Student: How does a binder grip a site that mixes exposed hydrocarbon with charged side chains and open loop backbone?

Tutor: It has to cover the greasy patches while finding partners for the polar groups it buries. That is the problem on this bacterial CENP-V/GFA domain-containing protein, where the site spans a helical face and neighbouring loops. Our binder is a nanobody, with each chain numbered sequentially. All structures here, and all verdicts on whether an edit helps binding, are computed rather than measured.

Student: The target sequence is: MIDKDNNQGQCSCGEIQYELTESPMFVHCCHCTWCQKETGSAFAINALIEAANIQLVKGYPEIIQTPTNSGAGQDIIRCPSCKTALWSNYGAAKKAVCFVRVGTLNNPSCCPPDIHIFTSTKQSWVPLDNSVPVMTEYYQRSKFWPDESIARYKHAINAELERNNE

The starting nanobody, our first template, is: QVQLQESGGGLVQAGGSLRLSCVASGRITSAHIMVWFRQAPGKERKFVAAIFGGETSYAESVKGRFTISRDNAKNTVHLQMNSLKPEDTAVYYCHSIDVDRDRAYWGKGTQVTVSS

Structure prediction before any mutation:
């Protein structure tokens, strides 16, 4: 059950406000060079959640198609005014699952990373405490995700398949 | 990388049956969602059926007539199509979604033609 005091987020200017209706399935801290460039930071922290579990409370974000190192691209959902990145869609789940920028939650400390990934390109001055798994590249989700999170992910994909093709 | 090859398509009279198969070159596990899509001429690809874990789902237009199944030991997914109608005429595509590695693959398709 998600804590209602910790489930709200917004862009820097407040024109886009959203609410998470469930706890994230899993939280990544990604150290890849694309995430470093996209954020202008040492890493990106993304909470993975079903698109159906993000509710817009205020405003209409824009969708910005952005190139990736893989060439597949991703859609970054941004505030049209202040350009804060709120979440993105990419990978095999396409629009069914969102990667929420944890820093845009009103209380981002409620979503600490469950795993560090792509540490092969981690900035050397960033220490890791190893309290969670540390992966040099990507990983096998079924080895680390709770069974419930895997089931939620699969069901989110299936629901999107049915919606788009019926 | 996984390569998918469909087979079992062909010409059949309305009311007839066909069984499609999709063989994967790589391992298919419970971490894969296996999907059948179809595409009629001049139309978009449309969802037909999916199987994930022990669960299945179907497009409304095929419920009760089509059955998806998988044989993980043989890296094969099947689509049993019964009570076929002319509107089922399409190229049928196998699609694999690898949840563990966040990747997806398409087969080349197999033609199904249902004559009245």
């Amino acid at each position: 059950m998600i804590d209602k005091d910790n489930n709200q987020g917004q862009c820097s200017c407040g024109e886009i406000q959203y609410e998470l209706t469930e706890s994230p399935m899993f939280v990544h801290c990604c150290h890849c060079t694309w995430c470093q460039k996209e954020t202008g930071s040492a890493f990106a922290i993304n909470a993975l959640i079903e698109a159906a579990n993000i509710q817009l409370v205020k405003g209409y974000p824009e969708i910005i198609q952005t190139p990736t190192n893989s060439g597949a691209g991703q859609d970054i959902i941004r505030c049209p005014s202040c350009k804060t990145a709120l979440w993105s869609n990419y990978g095999a789940a396409k629009k069914a699952v969102c990667f929420v920028r944890v820093g845009t939650l009103n209380n981002p400390s409620c979503c600490p990373p469950d795993i560090h990934i792509f540490t092969s390109t981690k900035q050397s001055w960033v220490p890791l405490d190893n309290s969670v798994p540390v992966m040099t590249e990507y990983y096998q989700r079924s080895k680390f995700w709770p069974d419930e999170s895997i089931a939620r992910y699969k069901h989110a994909i299936n629901a999107e398949l049915e919606r788009n093709n019926e | 990388q996984v390569q998918l090859q469909e087979s079992g398509g062909g010409l059949v009279q309305a009311g007839g049956s066909l069984r499609l198969s999709c063989v994967a070159s790589g391992r298919i596990t419970s971490a894969h969602i296996m999907v059948w899509f179809r595409q009629a001429p001049g139309k978009e690809r449309k969802f037909v059926a999916a199987i994930f874990g022990g669960e299945t789902s179907y497009a409304e237009s095929v419920k009760g007539r089509f059955t998806i199944s998988r044989d993980n030991a043989k890296n094969t997914v099947h689509l049993q199509m019964n009570s076929l109608k002319p509107e089922d005429t399409a190229v049928y595509y196998c699609h694999s979604i690898d949840v563990d590695r966040d990747r997806a693959y398409w087969g080349k398709g197999t033609q199904v033609t249902v004559s009245s």

Its Phe52, in CDR2, rests against target Lys154 and Asn158. What does Phe52→Asp do?

Tutor: It comes out ahead in the prediction and becomes the template. Asp52 forms a salt bridge with Lys154 and a hydrogen bond with Asn158, although binder Ser57 gives up its own bond to Asn158. A carboxylate probably suits these polar neighbours better than an aromatic ring does.

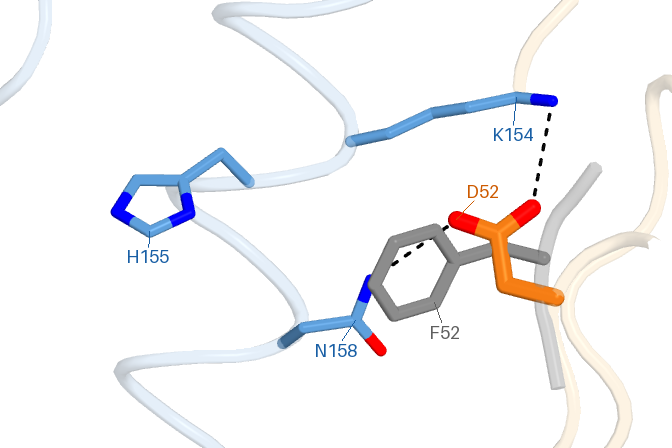
Phe52→Asp is shown with the old side chain in gray, the new one in orange, and target Lys154, His155 and Asn158 in blue. Each close-up shows one of several predicted models, with close polar atoms joined by dashes; only those that persist from model to model count as bonds in the text.

Student: Asp100, in CDR3, hydrogen-bonds with target Gln140 and Ser142, and with the backbone of Arg141 and Ser142. How about Asp100→Ala?

Tutor: That design falls far behind in the prediction. The nanobody adopts a different pose, with Ala100 against target Phe118 and Tyr138. A methyl group cannot accept hydrogen bonds, so the edit likely removes an anchor for CDR3.

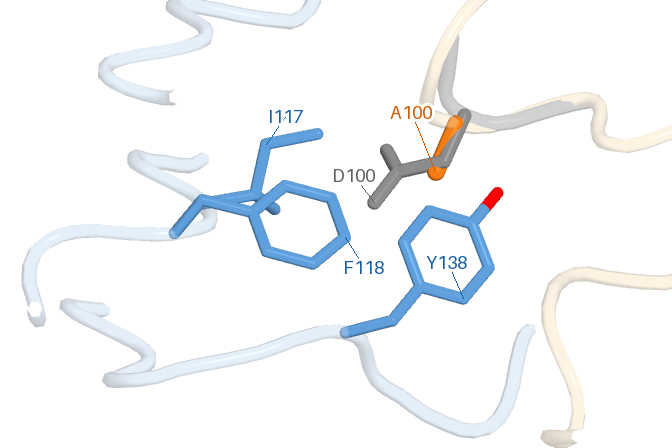
Asp100→Ala is shown near target Ile117, Phe118 and Tyr138, with the old binder laid onto the new pose.

Student: Next door, Val99 leans on target Tyr153 and Lys154 and makes a backbone hydrogen bond to Arg141. What about Val99→Ala?

Tutor: The prediction puts it far behind. Ala99 keeps the same partners, so the contacts alone don't explain the drop. Perhaps valine's branched shape fills the space or steadies the loop.

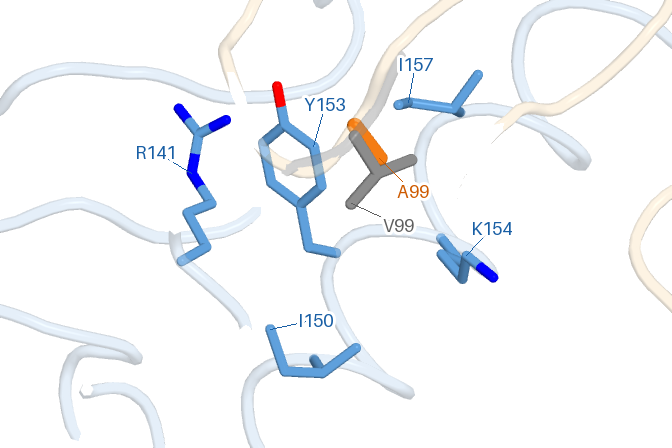
Val99→Ala is shown with target Arg141, Ile150, Tyr153, Lys154 and Ile157.

Student: Ile33, in CDR1, lies against target Lys154 and Ile157. How does Ile33→Trp fare?

Tutor: It comes out far behind, and no reliable binding arrangement is predicted. The indole ring may simply be too bulky to fit against the helix.

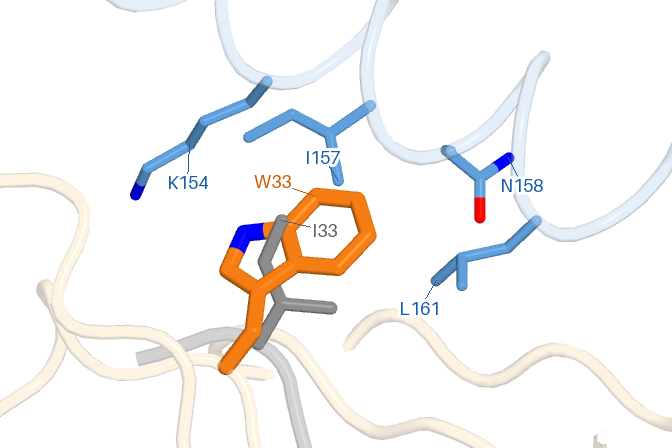
Ile33→Trp is shown with target Lys154, Ile157, Asn158 and Leu161.

Student: Asp102, in CDR3, forms a salt bridge with target Arg141, hydrogen-bonds to Tyr153 and the Ala92 backbone, and touches Gly91 and Tyr138. What happens with Asp102→Glu?

Tutor: This design lands far behind in the prediction, with its placement on the target uncertain. The charge is unchanged, so I suspect the extra methylene carries the carboxylate out of register with its partners.

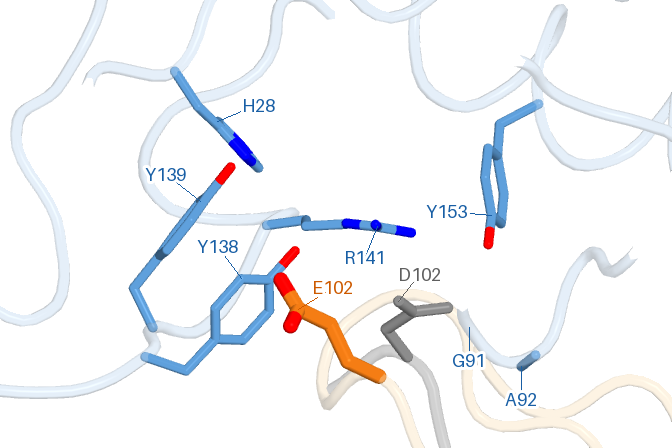
Asp102→Glu is laid onto the earlier design's pose, near target Ala92, Tyr138, Arg141 and Tyr153.

Student: Ala50, in CDR2, only grazes target Asn158 and Leu161. And Ala50→Val?

Tutor: The prediction puts it ahead, so Val50 joins Asp52 in the template. Valine reaches far enough to rest on Leu161, which binder Val35, Phe37 and Phe47 also touch at the start. The added methyl groups probably fill a gap around that leucine.

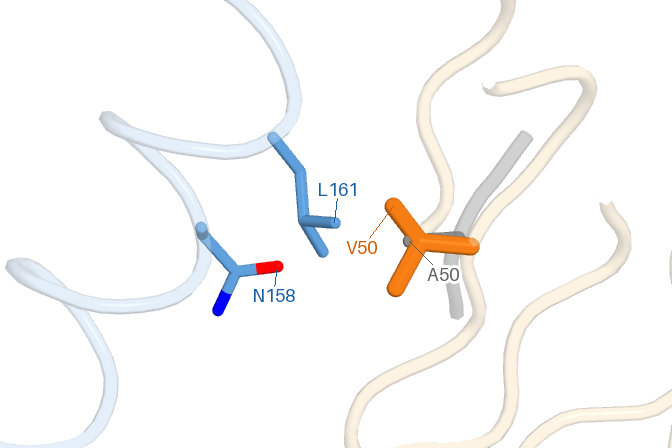
Ala50→Val is shown with target Asn158 and Leu161.

Student: In this template, Asp102 still holds target Arg141, Tyr153 and the Ala92 backbone. What does Asp102→His give?

Tutor: A design far behind in the prediction. His102 keeps the hydrogen bond to Tyr153 and touches Gly91, Ala92 and Arg141, but the salt bridge and backbone bond disappear. Binder Asp100 also loses its bond to target Gln140. A polar ring seems a poor substitute for a compact anion.

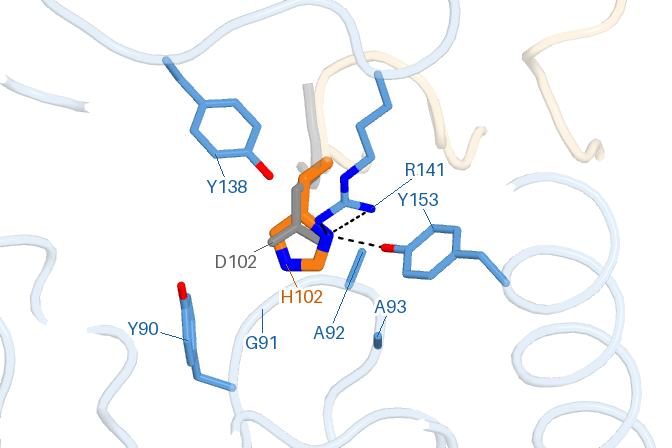
Asp102→His is shown with target Gly91, Ala92, Arg141 and Tyr153.

Student: What if Asp102→Glu, replacing that same partner of Arg141 and Tyr153, is made with Val50 present?

Tutor: Again it comes out far behind in the prediction. Glu102 keeps the salt bridge and touches target Tyr90, but the pose shifts and the bonds to Ala92 and Tyr153 vanish. Binder Ile97 leaves target Ile157, and Asp100 loses its bond to Gln140. Apparently the right charge is not enough at the wrong length.

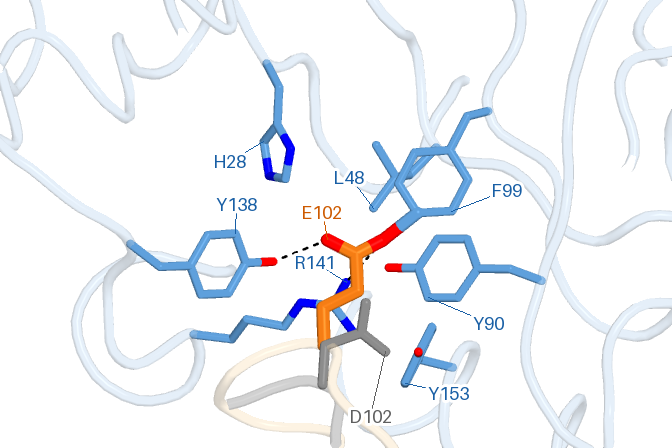
Asp102→Glu is shown with target Tyr90, Tyr138, Arg141 and Tyr153.

Student: And Asp102→Phe, in that same spot among target Gly91, Ala92, Arg141 and Tyr153?

Tutor: It trails far behind, and the prediction settles on no dependable pose. Phenylalanine adds bulk while offering neither a charge nor a conventional hydrogen-bond acceptor, which probably leaves those polar groups unsatisfied.

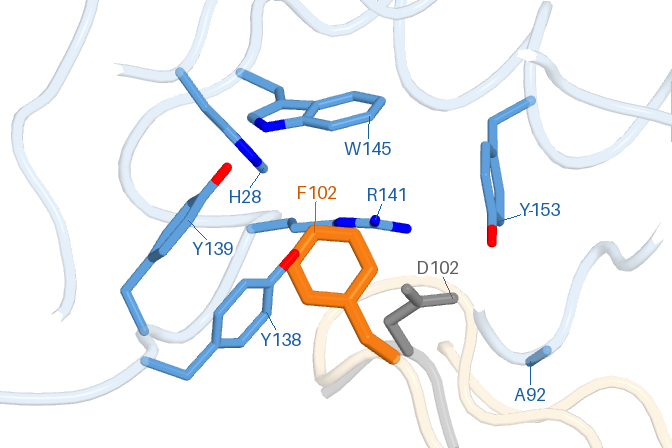
Asp102→Phe is laid onto the earlier design's pose, near target Ala92, Tyr138, Arg141 and Tyr153.

Student: Back at Val99, with its contacts to target Tyr153, Lys154 and Arg141, what about Val99→Thr?

Tutor: It comes out about level in the prediction, and the template keeps valine. Thr99 still lies against Tyr153 and Lys154, though the backbone bond to Arg141 is gone. Threonine has nearly valine's branched shape, which suggests that shape matters more here than a purely hydrocarbon surface.

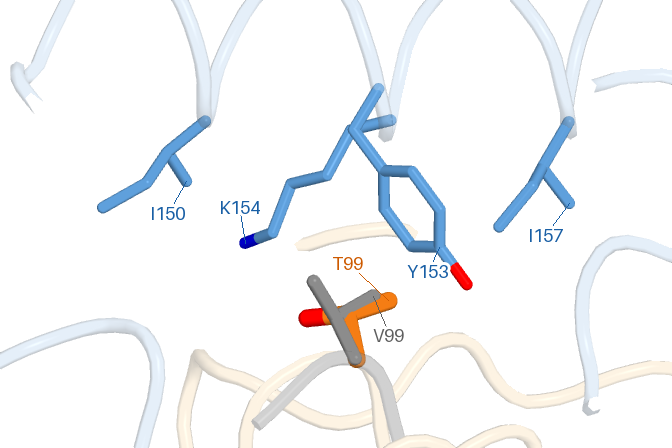
Val99→Thr is shown with target Ile150, Tyr153, Lys154 and Ile157.

Student: Asp52 pairs with target Lys154 and hydrogen-bonds to Asn158. What does the reversal, Asp52→Phe, do on the current template?

Tutor: It drops behind in the prediction. The ring touches both residues but makes neither polar bond. Contacts from binder Ser57 to target Glu162, and from Ile97 to Ile157, also lapse. So aspartate's advantage holds with either alanine or valine at position 50.

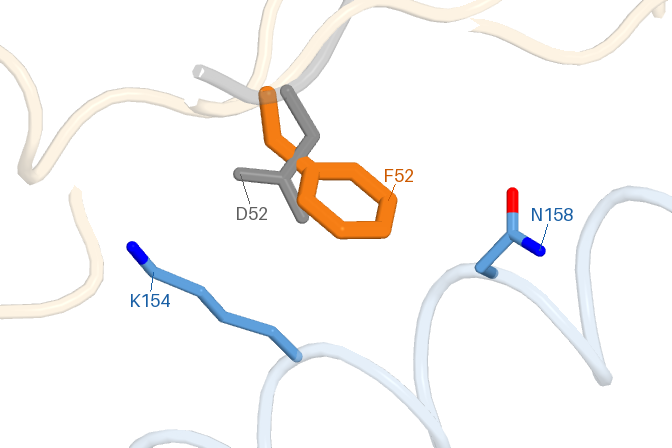
Asp52→Phe is shown with target Lys154 and Asn158.

Student: Val35, in CDR1, touches target Leu161. How about Val35→Ile?

Tutor: The prediction places it behind the template. Ile35 still touches Leu161, while binder Ser57 loses its snug contact with target Glu162. The contacts give no clear cause, though the extra carbon may crowd a patch that is already filled.

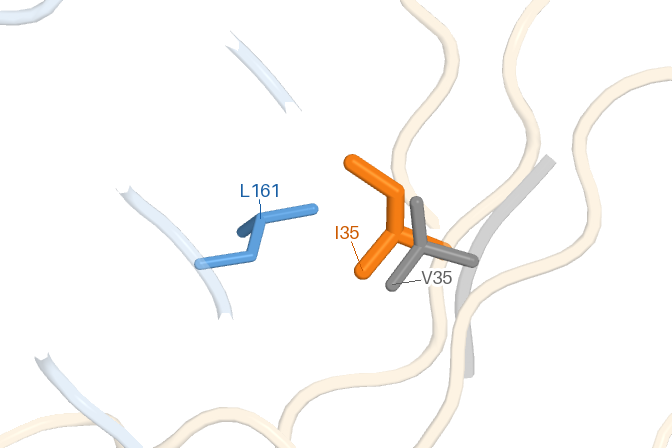
Val35→Ile is shown with target Leu161.

Student: What about Asp52→Glu, at the position that engages target Lys154 and Asn158?

Tutor: That one comes out far behind in the prediction. Glu52 keeps the salt bridge but misses the bond to Asn158, and binder Ser57 again sits less snugly against Glu162. Aspartate's length seems suited to reaching both partners. Phenylalanine also lacks that bond and costs less, however, so the contacts don't explain the size of this loss.

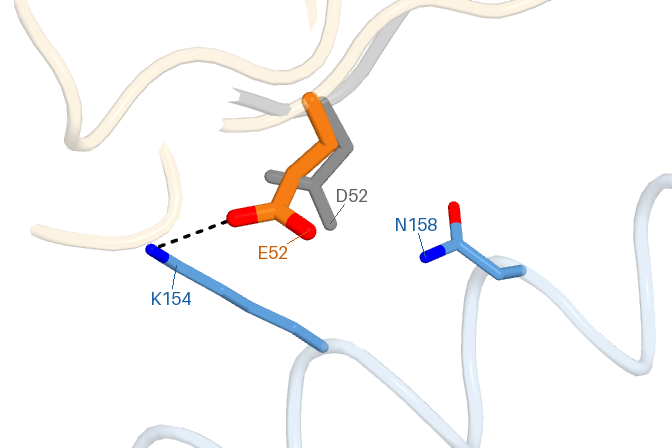
Asp52→Glu is shown with target Lys154 and Asn158.

Student: Ala31, in CDR1, has no consistent contact with the target. What comes of Ala31→Leu?

Tutor: It moves ahead in the prediction, and the template now carries Leu31, Val50 and Asp52. The leucine only brushes target Ser142, Ile150 and Lys154. Nearby, binder Val99 gains contact with Ile150, and Arg101 gains a hydrogen bond to target Gln140. The benefit may therefore be partly indirect, with leucine helping CDR3 settle against the target.

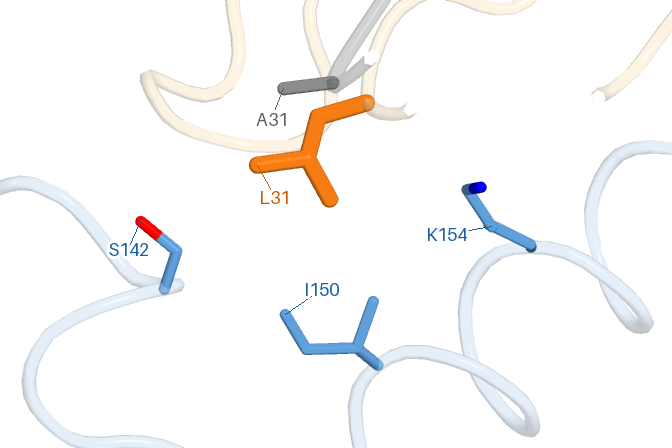
Ala31→Leu is shown with target Ser142, Ile150 and Lys154.

Student: Ser57, in CDR2, sits against target Glu162 and hydrogen-bonds to it. What does Ser57→Asp do?

Tutor: It comes out behind in the prediction. Asp57 still touches Glu162, but a hydroxyl donor has become a negative charge beside another negative charge, so repulsion is the likely cost. Binder Glu60 also loses its backbone bond to target Asn165.

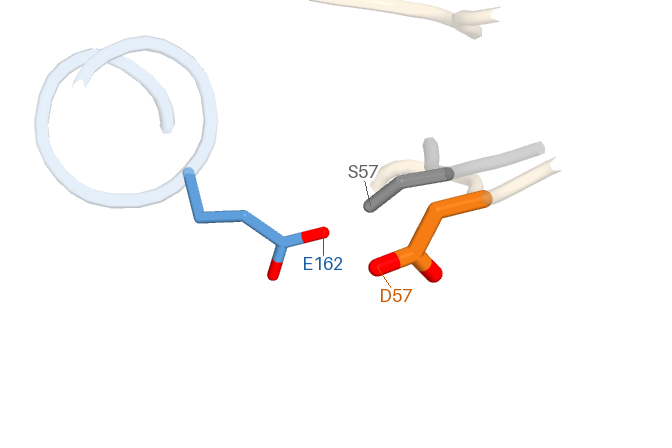
Ser57→Asp is shown with target Glu162.

Student: Asp100 still hydrogen-bonds along the target stretch from Gln140 to Ser142. How does Asp100→Met fare?

Tutor: The prediction leaves it far behind, without a trustworthy pose. Methionine has more reach than alanine, yet both lack the oxygens that presumably fasten this position to the target's backbone and side chains.

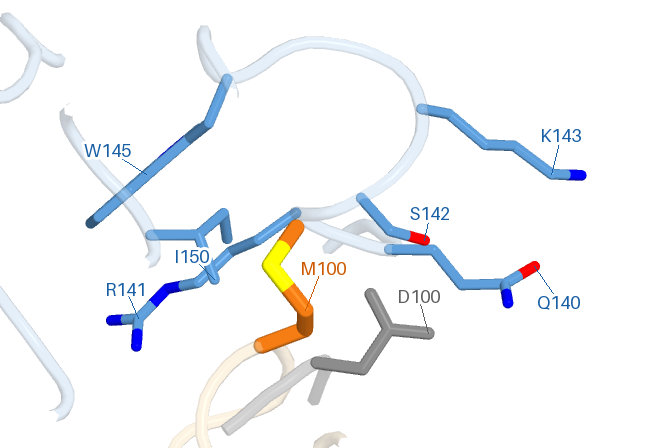
Asp100→Met is laid onto the earlier design's pose, near target Gln140, Arg141 and Ser142.

Student: And Asp102→Gly, at the residue linking target Ala92, Arg141 and Tyr153?

Tutor: Far behind in the prediction, with no well-defined docking. Glycine cannot crowd anything, so excess bulk cannot explain every loss at this position. The carboxylate's own interactions appear to be needed, and glycine may loosen the loop too.

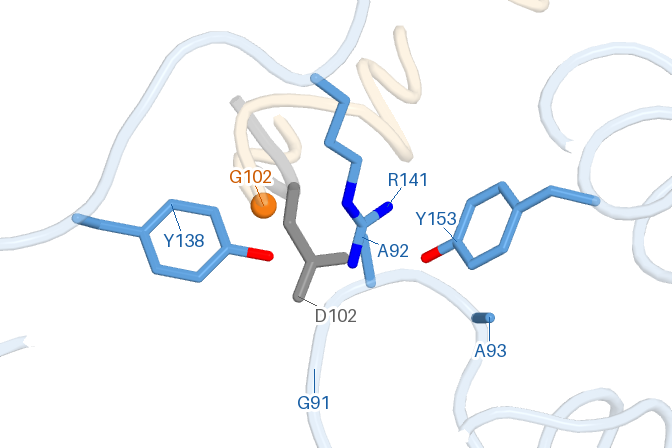
Asp102→Gly is laid onto the earlier design's pose, near target Gly91, Ala92, Arg141 and Tyr153.

Student: Val99 now nestles against target Ile150, Tyr153 and Lys154, with its backbone bonded to Arg141. What about Val99→Asn?

Tutor: It ends up far behind, and the predicted placement is unreliable. Asparagine is more polar than threonine and branches farther from the backbone. Taken with alanine's result, this suggests the position wants a small side chain branched at the beta carbon.

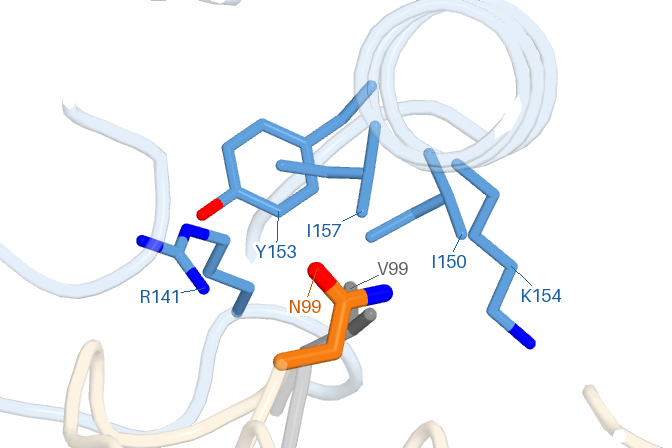
Val99→Asn is shown with target Arg141, Ile150, Tyr153, Lys154 and Ile157.

Student: Which design is best overall?

Tutor: The one with Ala31→Leu + Ala50→Val + Phe52→Asp. It comes out far ahead of the start in the prediction, and its interface is modelled with confidence, though real binding remains unknown.

Its sequence is: QVQLQESGGGLVQAGGSLRLSCVASGRITSLHIMVWFRQAPGKERKFVAVIDGGETSYAESVKGRFTISRDNAKNTVHLQMNSLKPEDTAVYYCHSIDVDRDRAYWGKGTQVTVSS

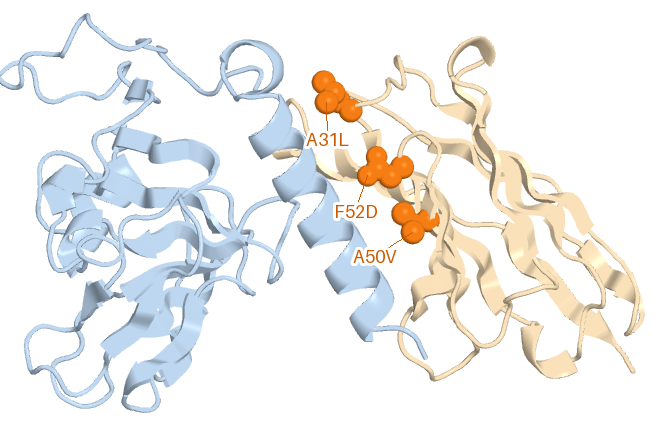
The whole final complex is shown with the target in pale blue, the binder in pale orange, and side chains that differ from the start as orange spheres.

Student: So what does this target want from a binder?

Tutor: The predictions favor short acidic side chains in specific places. Binder Asp100 fastens to target Gln140 through Ser142, Asp102 links Arg141, Tyr153 and the Ala92 backbone, and Asp52 spans Lys154 and Asn158. Every replacement tried for these aspartates loses ground, including glutamate at 52 and 102.

Along the helical face, they favor closely fitted hydrophobic groups. Binder Val35 and Val50 join Phe37 and Phe47 around target Leu161, while Ile33 and Ile97 cover Ile157. Position 99 suits valine or threonine against target Tyr153 and Lys154, and leucine at 31 helps at the rim near Ile150.

The predictions argue against extra bulk at binder positions 33 and 35, alanine or asparagine at 99, and a negative charge at 57, where serine's hydroxyl suits target Glu162.